Editing a minibinder against an alcohol dehydrogenase-like protein

The target is an alcohol dehydrogenase-like C-terminal domain-containing protein from Burkholderiales.

Target sequence: MDGGVAGKRVLVAGGAGAVGHYAVQMAKLAGAAQVIATVSGDEKAALAKAAGADVTINYKASDLTAAVLEATGGSGVDRIIEVDFGANAAKDIAMLKPEGDLVVYGSSSPEVAIPFFPSILKNIRLRFFIVYNLSPEDRKAALSGLTALLQDNALIHNIAARLPLDRITEAHELVESGKAVGNIVLSID

Starting binder sequence: SKLERHPAVTILNRKEGYYDVDIKGYKGRVFKISEKDGRILRELVVPSKKKPFRFYSFLIEER

Co-folded model of the target and the binder:
Amino acid sequence: MDGGVAGKRVLVAGGAGAVGHYAVQMAKLAGAAQVIATVSGDEKAALAKAAGADVTINYKASDLTAAVLEATGGSGVDRIIEVDFGANAAKDIAMLKPEGDLVVYGSSSPEVAIPFFPSILKNIRLRFFIVYNLSPEDRKAALSGLTALLQDNALIHNIAARLPLDRITEAHELVESGKAVGNIVLSID
Amino acid sequence: SKLERHPAVTILNRKEGYYDVDIKGYKGRVFKISEKDGRILRELVVPSKKKPFRFYSFLIEER
């Protein structure tokens, strides 16, 4: 999620999650004109707001597409950072501006149907990435940016839990439950 | 490192910039984020056991 967001409206799906929390902060620090975070509850909304989200939308309590269009003056967003493509693909296409970018890093489904006509009429750019396959150059660039932000104390860290490394099963179950707010730290002493 | 010697950790592959690991049946990738004052911070990325094609990120802190 490099420097393509300056001056743009960005939606972060799951803006209080382990990845989304930093995506909100990094988009804002990179100069995004508006950052919209979607969340599943009021506590997560407060955390996304503290991370720099200009708008938070509880997707369980409202019509997400309508709320995003309202927050953007009817035009939609320039970029979506998507954690669950299987659940959200159609809504994502509806919320994007023409020439919009949909950047996907997760899905609850192995195959996802995409609404063809809206996508082609908007010239949507769909991009996928998986952290396993990032090149060393891309990892170095991301780590250099993160290191600079950490040195400036520019990032807010939310720690949901600290567990010893050998309790990774508990950590995984906590994240799977959807109840974790922030990062889980596995410690080695 | 203490990660490489940890009893729960099996190193599956060493690549430039990351390890493939198995930690108590959770296969994943580990990336070094930072090292300061003897403390090493890493990111562990593992797939969800329940949600196909979803990955979770954990921080690993070594003191």
């Amino acid at each position: 999620m490099d420097g393509g967001v300056a001056g743009k409206r960005v939606l972060v799906a799951g803006g209080a999650g382990a990845v989304g929390h930093y995506a909100v902060q990094m988009a804002k620090l990179a100069g995004a004109a508006q950052v919209i975070a979607t969340v599943s509850g009021d506590e997560k909304a407060a955390l996304a707001k503290a991370a720099g989200a200009d708008v938070t939308i509880n997707y369980k309590a409202s019509d997400l597409t309508a709320a995003v269009l309202e927050a953007t003056g009817g035009s939609g967003v320039d970029r979506i950072i998507e954690v669950d493509f299987g659940a959200n693909a159609a809504k994502d296409i509806a919320m994007l501006k023409p020439e919009g970018d949909l950047v996907v890093y997760g899905s609850s489904s192995p195959e996802v149907a995409i609404p063809f006509f809206p996508s082609i009429l908007k010239n949507i750019r769909l991009r996928f990435f998986i952290v396993y396959n990032l090149s060393p150059e891309d990892r170095k660039a991301a780590l250099s940016g993160l290191t600079a932000l950490l040195q400036d104390n520019a990032l807010i860290h939310n720690i949901a839990a600290r567990l010893p490394l050998d309790r990774i099963t508990e950590a995984h179950e906590l994240v799977e439950s959807g109840k974790a707010v922030g990062n889980i730290v596995l410690s080695i002493d | 490192s203490k990660l490489e010697r940890h009893p729960a950790v099996t190193i599956l592959n060493r690549k430039e910039g990351y390890y493939d690991v198995d930690i108590k049946g959770y296969k994943g990738r580990v990336f070094k984020i930072s090292e300061k004052d003897g403390r090493i911070l890493r990111e562990l990325v593992v797939p969800s056991k329940k949600k196909p094609f979803r990955f979770y990120s954990f921080l690993i802190e070594e003191r």

All structures and binding effects described here are computed, and only experiments could confirm them.

The first step, Y26L, leaves computed binding about level with the starting design, our initial reference. The binder's Tyr26 lies on a strand against target Ile168, Thr169 and His172. Leucine keeps Ile168 and His172 but lets go of Thr169, while binder Val46 gains contact with His172. A smaller nonpolar side chain seems sufficient, but the reference stays.

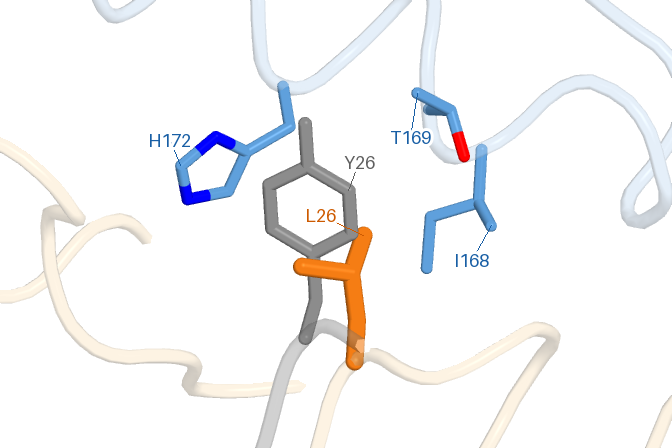
Y26L beside target Ile168, Thr169 and His172, with the old side chain gray, the new one orange and target residues blue. Only one of the repeated predictions is pictured each time, with dashes for its possible hydrogen bonds; a bond that most other predictions lack is treated as absent in the text.

The next step, Y56F, is expected neither to help nor to hurt. Binder Tyr56 rests against target His172, Val175 and Glu176 and hydrogen-bonds to Glu176. Phenylalanine lacks the hydroxyl and loses that bond but keeps the other contacts, suggesting that the ring matters more. Tyrosine is retained.

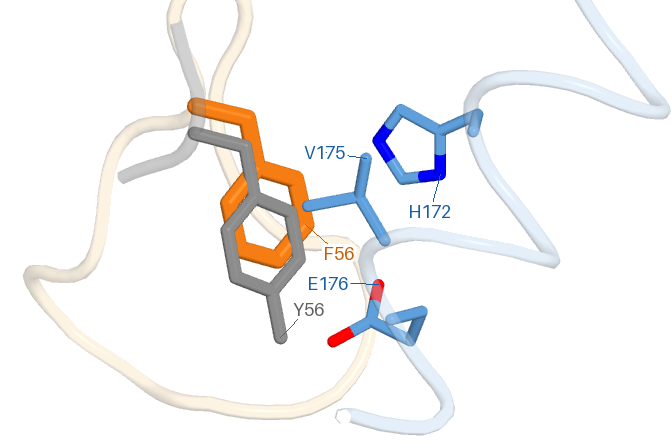
Y56F with target His172, Val175 and Glu176.

With E62V, predicted binding is again much the same. Glutamate and valine both touch target Ile188 from this position on the binder's last strand, so the contact appears not to need a charge. The edit is not kept.

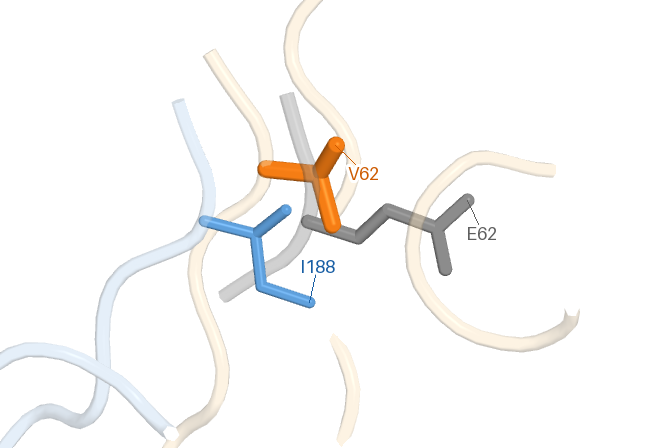
E62V next to target Ile188.

F58Q is predicted to diminish binding sharply. On the same binder strand, Phe58 nestles among target Ala171, Val175, Ile184 and Leu186, a nonpolar patch between a helix and a strand. With glutamine, the model cannot place the binder reliably, so the new contacts are unknown. A polar amide is probably a poor substitute for a large hydrophobic ring here, and Phe58 stays.

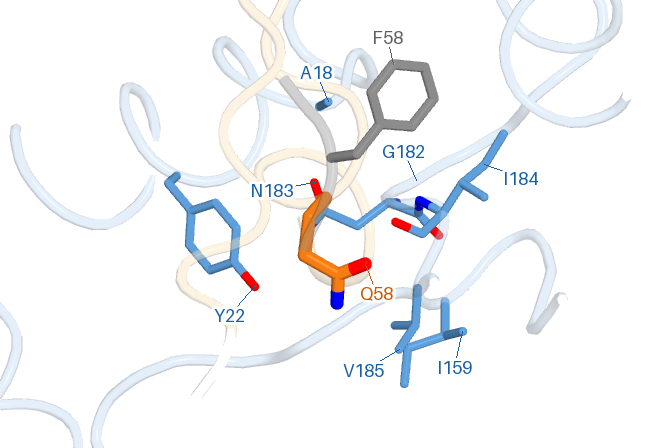
F58Q laid onto the reference pose, with target residues including Asn183, Ile184 and Val185.

S48Y makes little difference to computed binding. In a binder loop, Ser48 hydrogen-bonds to target Glu176, whereas tyrosine lies against Val175 and Glu176. Binder Val46, Lys49 and Tyr56 gain contacts along this target helix, while His6, Ile23 and Tyr26 lose theirs with target Ile188, Leu165 and Ile168, respectively. Gains and losses may cancel, and the reference is unchanged.

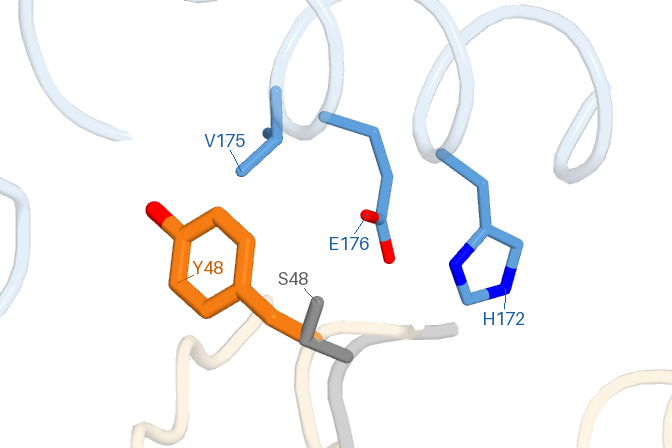
S48Y with target His172, Val175 and Glu176.

After K24N, the design is about as likely to bind, by the model. Lys24, in a binder loop, leans on target Asp166 and hydrogen-bonds to its backbone. Asparagine preserves only the hydrogen bond, so lysine's length and charge seem dispensable. The edit is set aside.

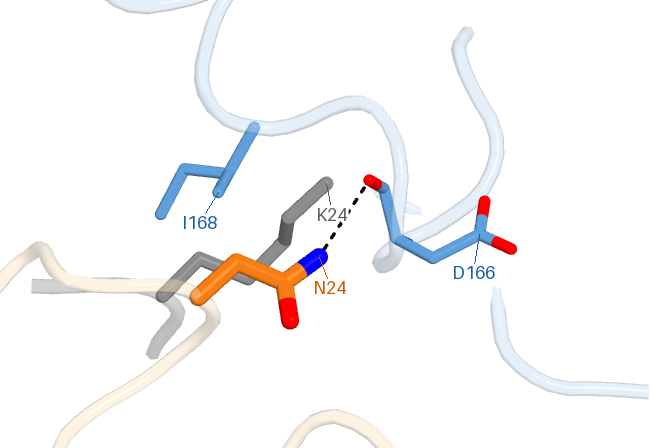
K24N near target Asp166 and Ile168.

E43V is predicted to boost binding greatly. Glu43, on a binder strand, forms a salt bridge with target Arg139, while valine makes no lasting contact with the target. Instead, the backbone of binder Glu16 hydrogen-bonds to Arg139, binder Tyr18 settles against that arginine, and binder Phe31 reaches target Val131. Removing the salt bridge may free Arg139 for a better arrangement, and valine's preference for strands may also contribute. An attractive charge pair is thus not always the best use of a position. This design becomes the reference.

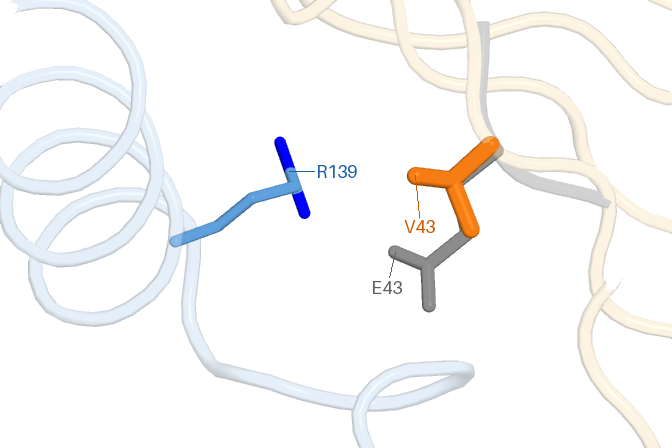
E43V with target Arg139.

On this new reference, E16D leaves computed binding essentially steady. The binder's loop residue reaches target Arg139 through its backbone, which aspartate does equally well, so side-chain length probably matters little. A backbone hydrogen bond from binder Lys50 to target Glu176 disappears without evident cost. Glu16 remains.

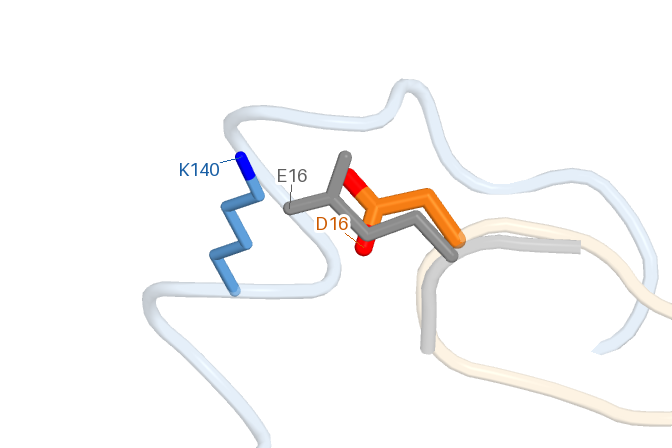
E16D near target Lys140.

F53L is expected to hurt binding. Phe53 extends from a binder loop across target Ser108, Ser109 and Pro110, but leucine reaches only Pro110. The Lys50 bond to target Glu176 also goes, though the previous step tolerated that loss. The likelier cause is that a broad, flat ring covers this target loop better than a branched chain. Phenylalanine is kept.

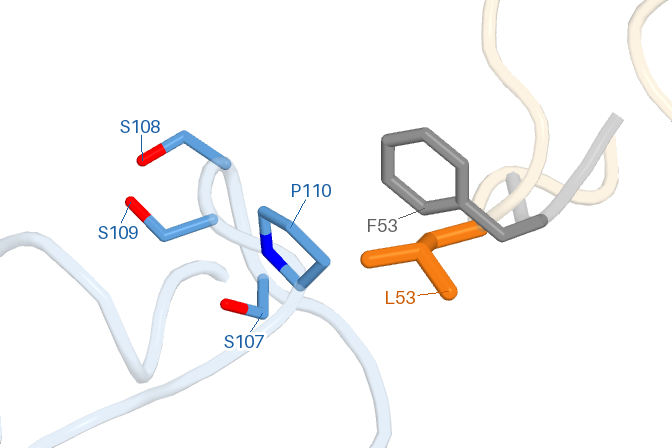
F53L beside target Ser107, Ser108, Ser109 and Pro110.

With Y26K, computed binding goes down. Lysine still touches target Ile168, Thr169 and His172, although binder Lys49 loses its backbone hydrogen bond to His172. Since leucine was tolerated here in the starting design, the trouble is probably a flexible, charged side chain on a partly nonpolar surface, more than the missing ring. The edit is dropped.

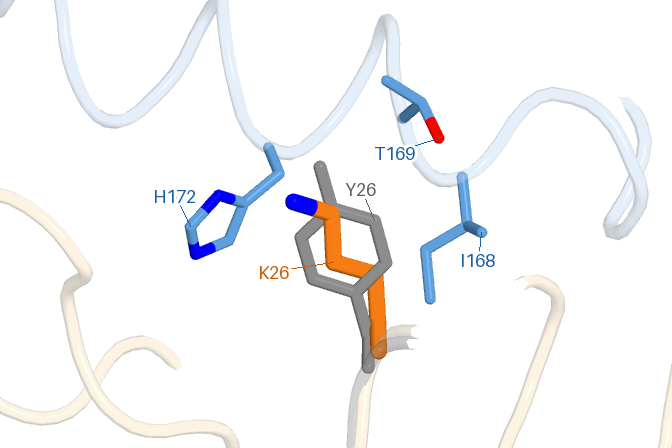
Y26K with target Ile168, Thr169 and His172.

E61F makes the design less likely to bind, by the model. Binder Glu61 pairs through its backbone with Leu186 and Ile188 on a target strand, and its side chain forms a salt bridge with target Arg162. Phenylalanine preserves the pairing but loses the bridge. Contacts from binder Phe31, Ser34 and Lys50 to target Leu143, Leu150 and Glu176, respectively, also vanish. Unlike the charge pair at position 43, this one appears useful, and Glu61 stays.

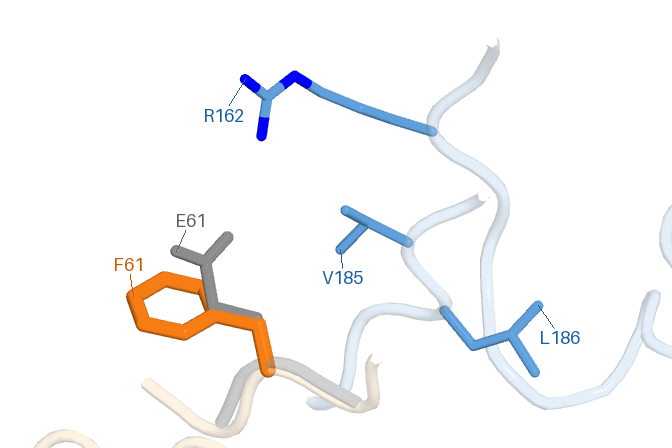
E61F with target Arg162, Val185 and Leu186.

With V46S, computed binding goes up. Val46, on a binder strand, only grazes target His172, whereas serine hydrogen-bonds to it. Binder Lys49 gives up its contacts with His172, and Lys50 its backbone bond to target Glu176. A small hydroxyl group well placed against the histidine seems to outweigh those loop contacts. The edit joins E43V in the reference.

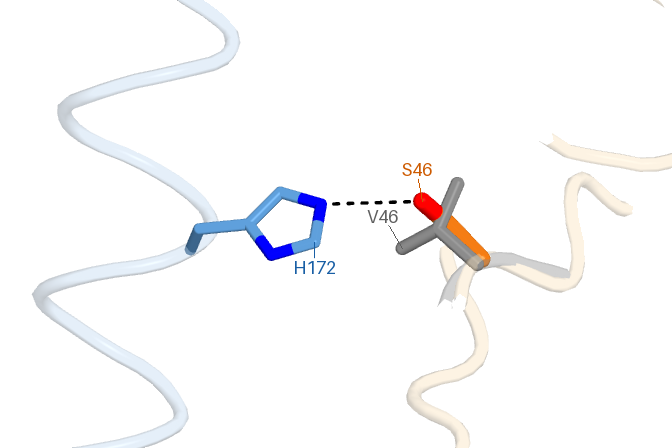
V46S beside target His172.

R54Q is predicted to have little effect on binding. Arg54, in a binder loop, just brushes target Ser107 and Ser108. Glutamine adds a hydrogen bond to the Ser107 backbone without clear benefit, perhaps because water serves that group about as well. The reference keeps arginine.

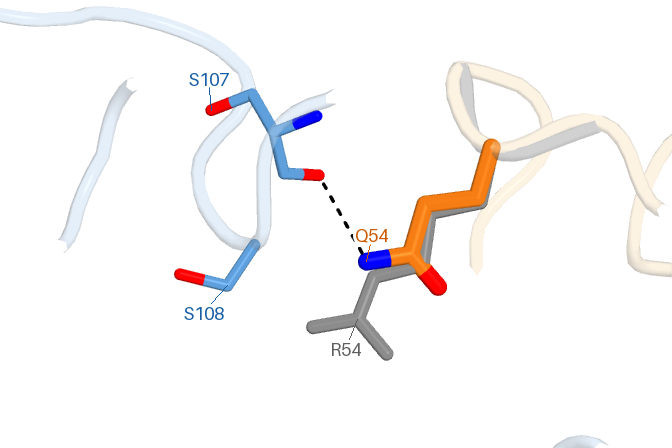
R54Q near target Ser107 and Ser108.

I60G is expected to hurt binding severely. Binder Ile60 contacts target Ile188 and sits between Leu59 and Glu61, whose backbones pair with the target strand. The glycine variant yields no trustworthy bound arrangement. Glycine removes a hydrophobic side chain and makes strands more flexible, and either effect could undermine the pairing. Ile60 is retained.

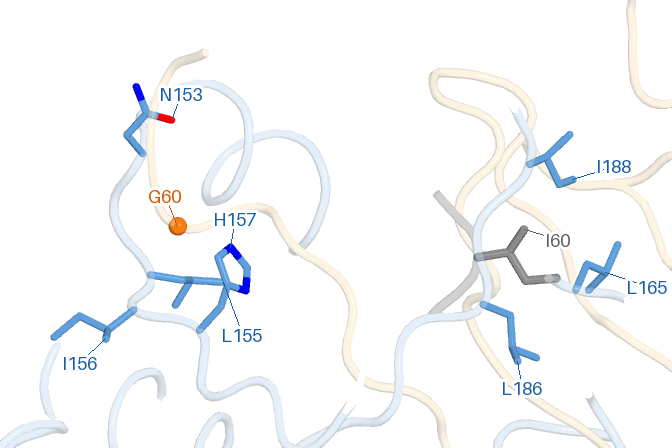
I60G laid onto the reference pose, with target residues including Leu165, Leu186 and Ile188.

L41E is predicted to diminish binding. Both leucine and glutamate make only glancing contact with target Leu150 from this binder strand. Elsewhere, binder Glu61 gains contact with target Val185 and binder Leu59 loses target Asn183. These shifts do not clearly explain the decline, though a charge near a nonpolar residue may be unfavorable. Leucine stays.

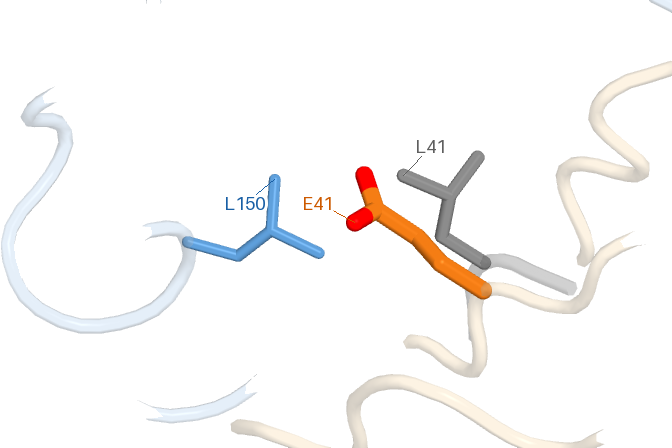
L41E near target Leu150.

After R54G, computed binding goes down steeply. The binder's faint contact with target Ser107 and Ser108 disappears, and distant contacts shift. Binder Ile33 trades its backbone hydrogen bond to target Thr147 for looser contacts with Leu143 and Thr147, and binder Lys36 meets target Gln151. Binder Ala8 and Ser34 lose target Asp166 and Leu150, respectively. Because glutamine was tolerated, the lost charge is an unlikely cause. Glycine may instead loosen the loop that positions binder Phe53 and Phe55. The edit is not adopted.

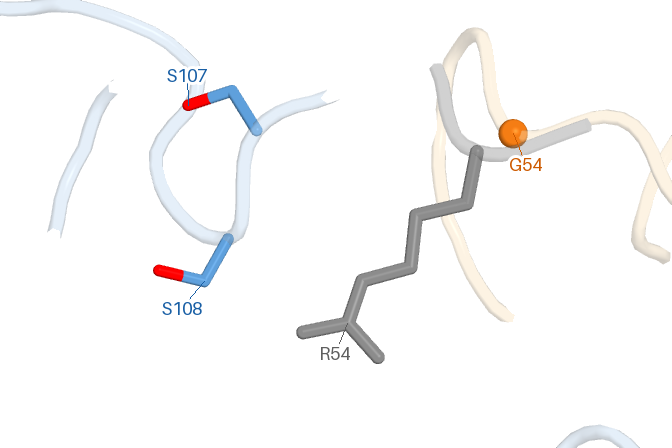
R54G with target Ser107 and Ser108.

The best design overall carries E43V and V46S, and its predicted binding is far better than that of the starting design, with a confidently modelled interface.

Final binder sequence: SKLERHPAVTILNRKEGYYDVDIKGYKGRVFKISEKDGRILRVLVSPSKKKPFRFYSFLIEER

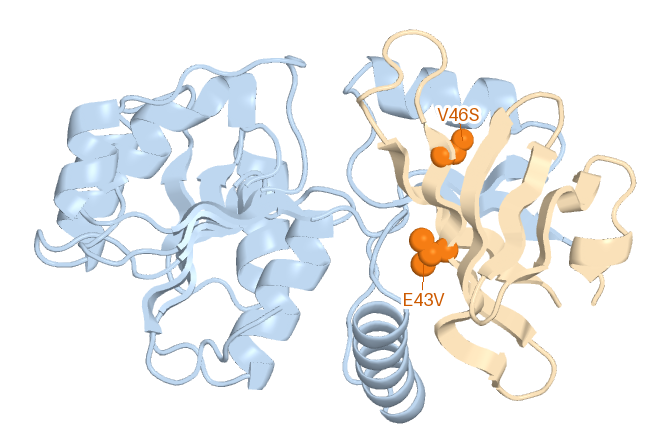
The whole final complex, with the target pale blue, the binder pale orange and side chains that differ from the start as orange spheres.

The predictions favor a binder strand that pairs with target Ile184 through Ile188, with a large hydrophobic ring at binder position 58, a nonpolar strand-forming residue such as isoleucine at 60, and an acidic residue at 61 facing target Arg162. Around target His172, they favor a small hydrogen-bonding side chain at binder position 46 and tyrosine or leucine at 26, and either tyrosine or phenylalanine serves at 56. Phenylalanine at binder position 53 suits the target loop around Pro110, and valine at 43 is preferred to a glutamate paired with target Arg139. Binder positions 16, 24, 48 and 62 tolerate the substitutions tried. The changes to avoid, by the model, are glycine at 54 or 60, glutamine at 58, lysine at 26, glutamate at 41, a smaller side chain such as leucine at 53, and loss of the charge pair at 61.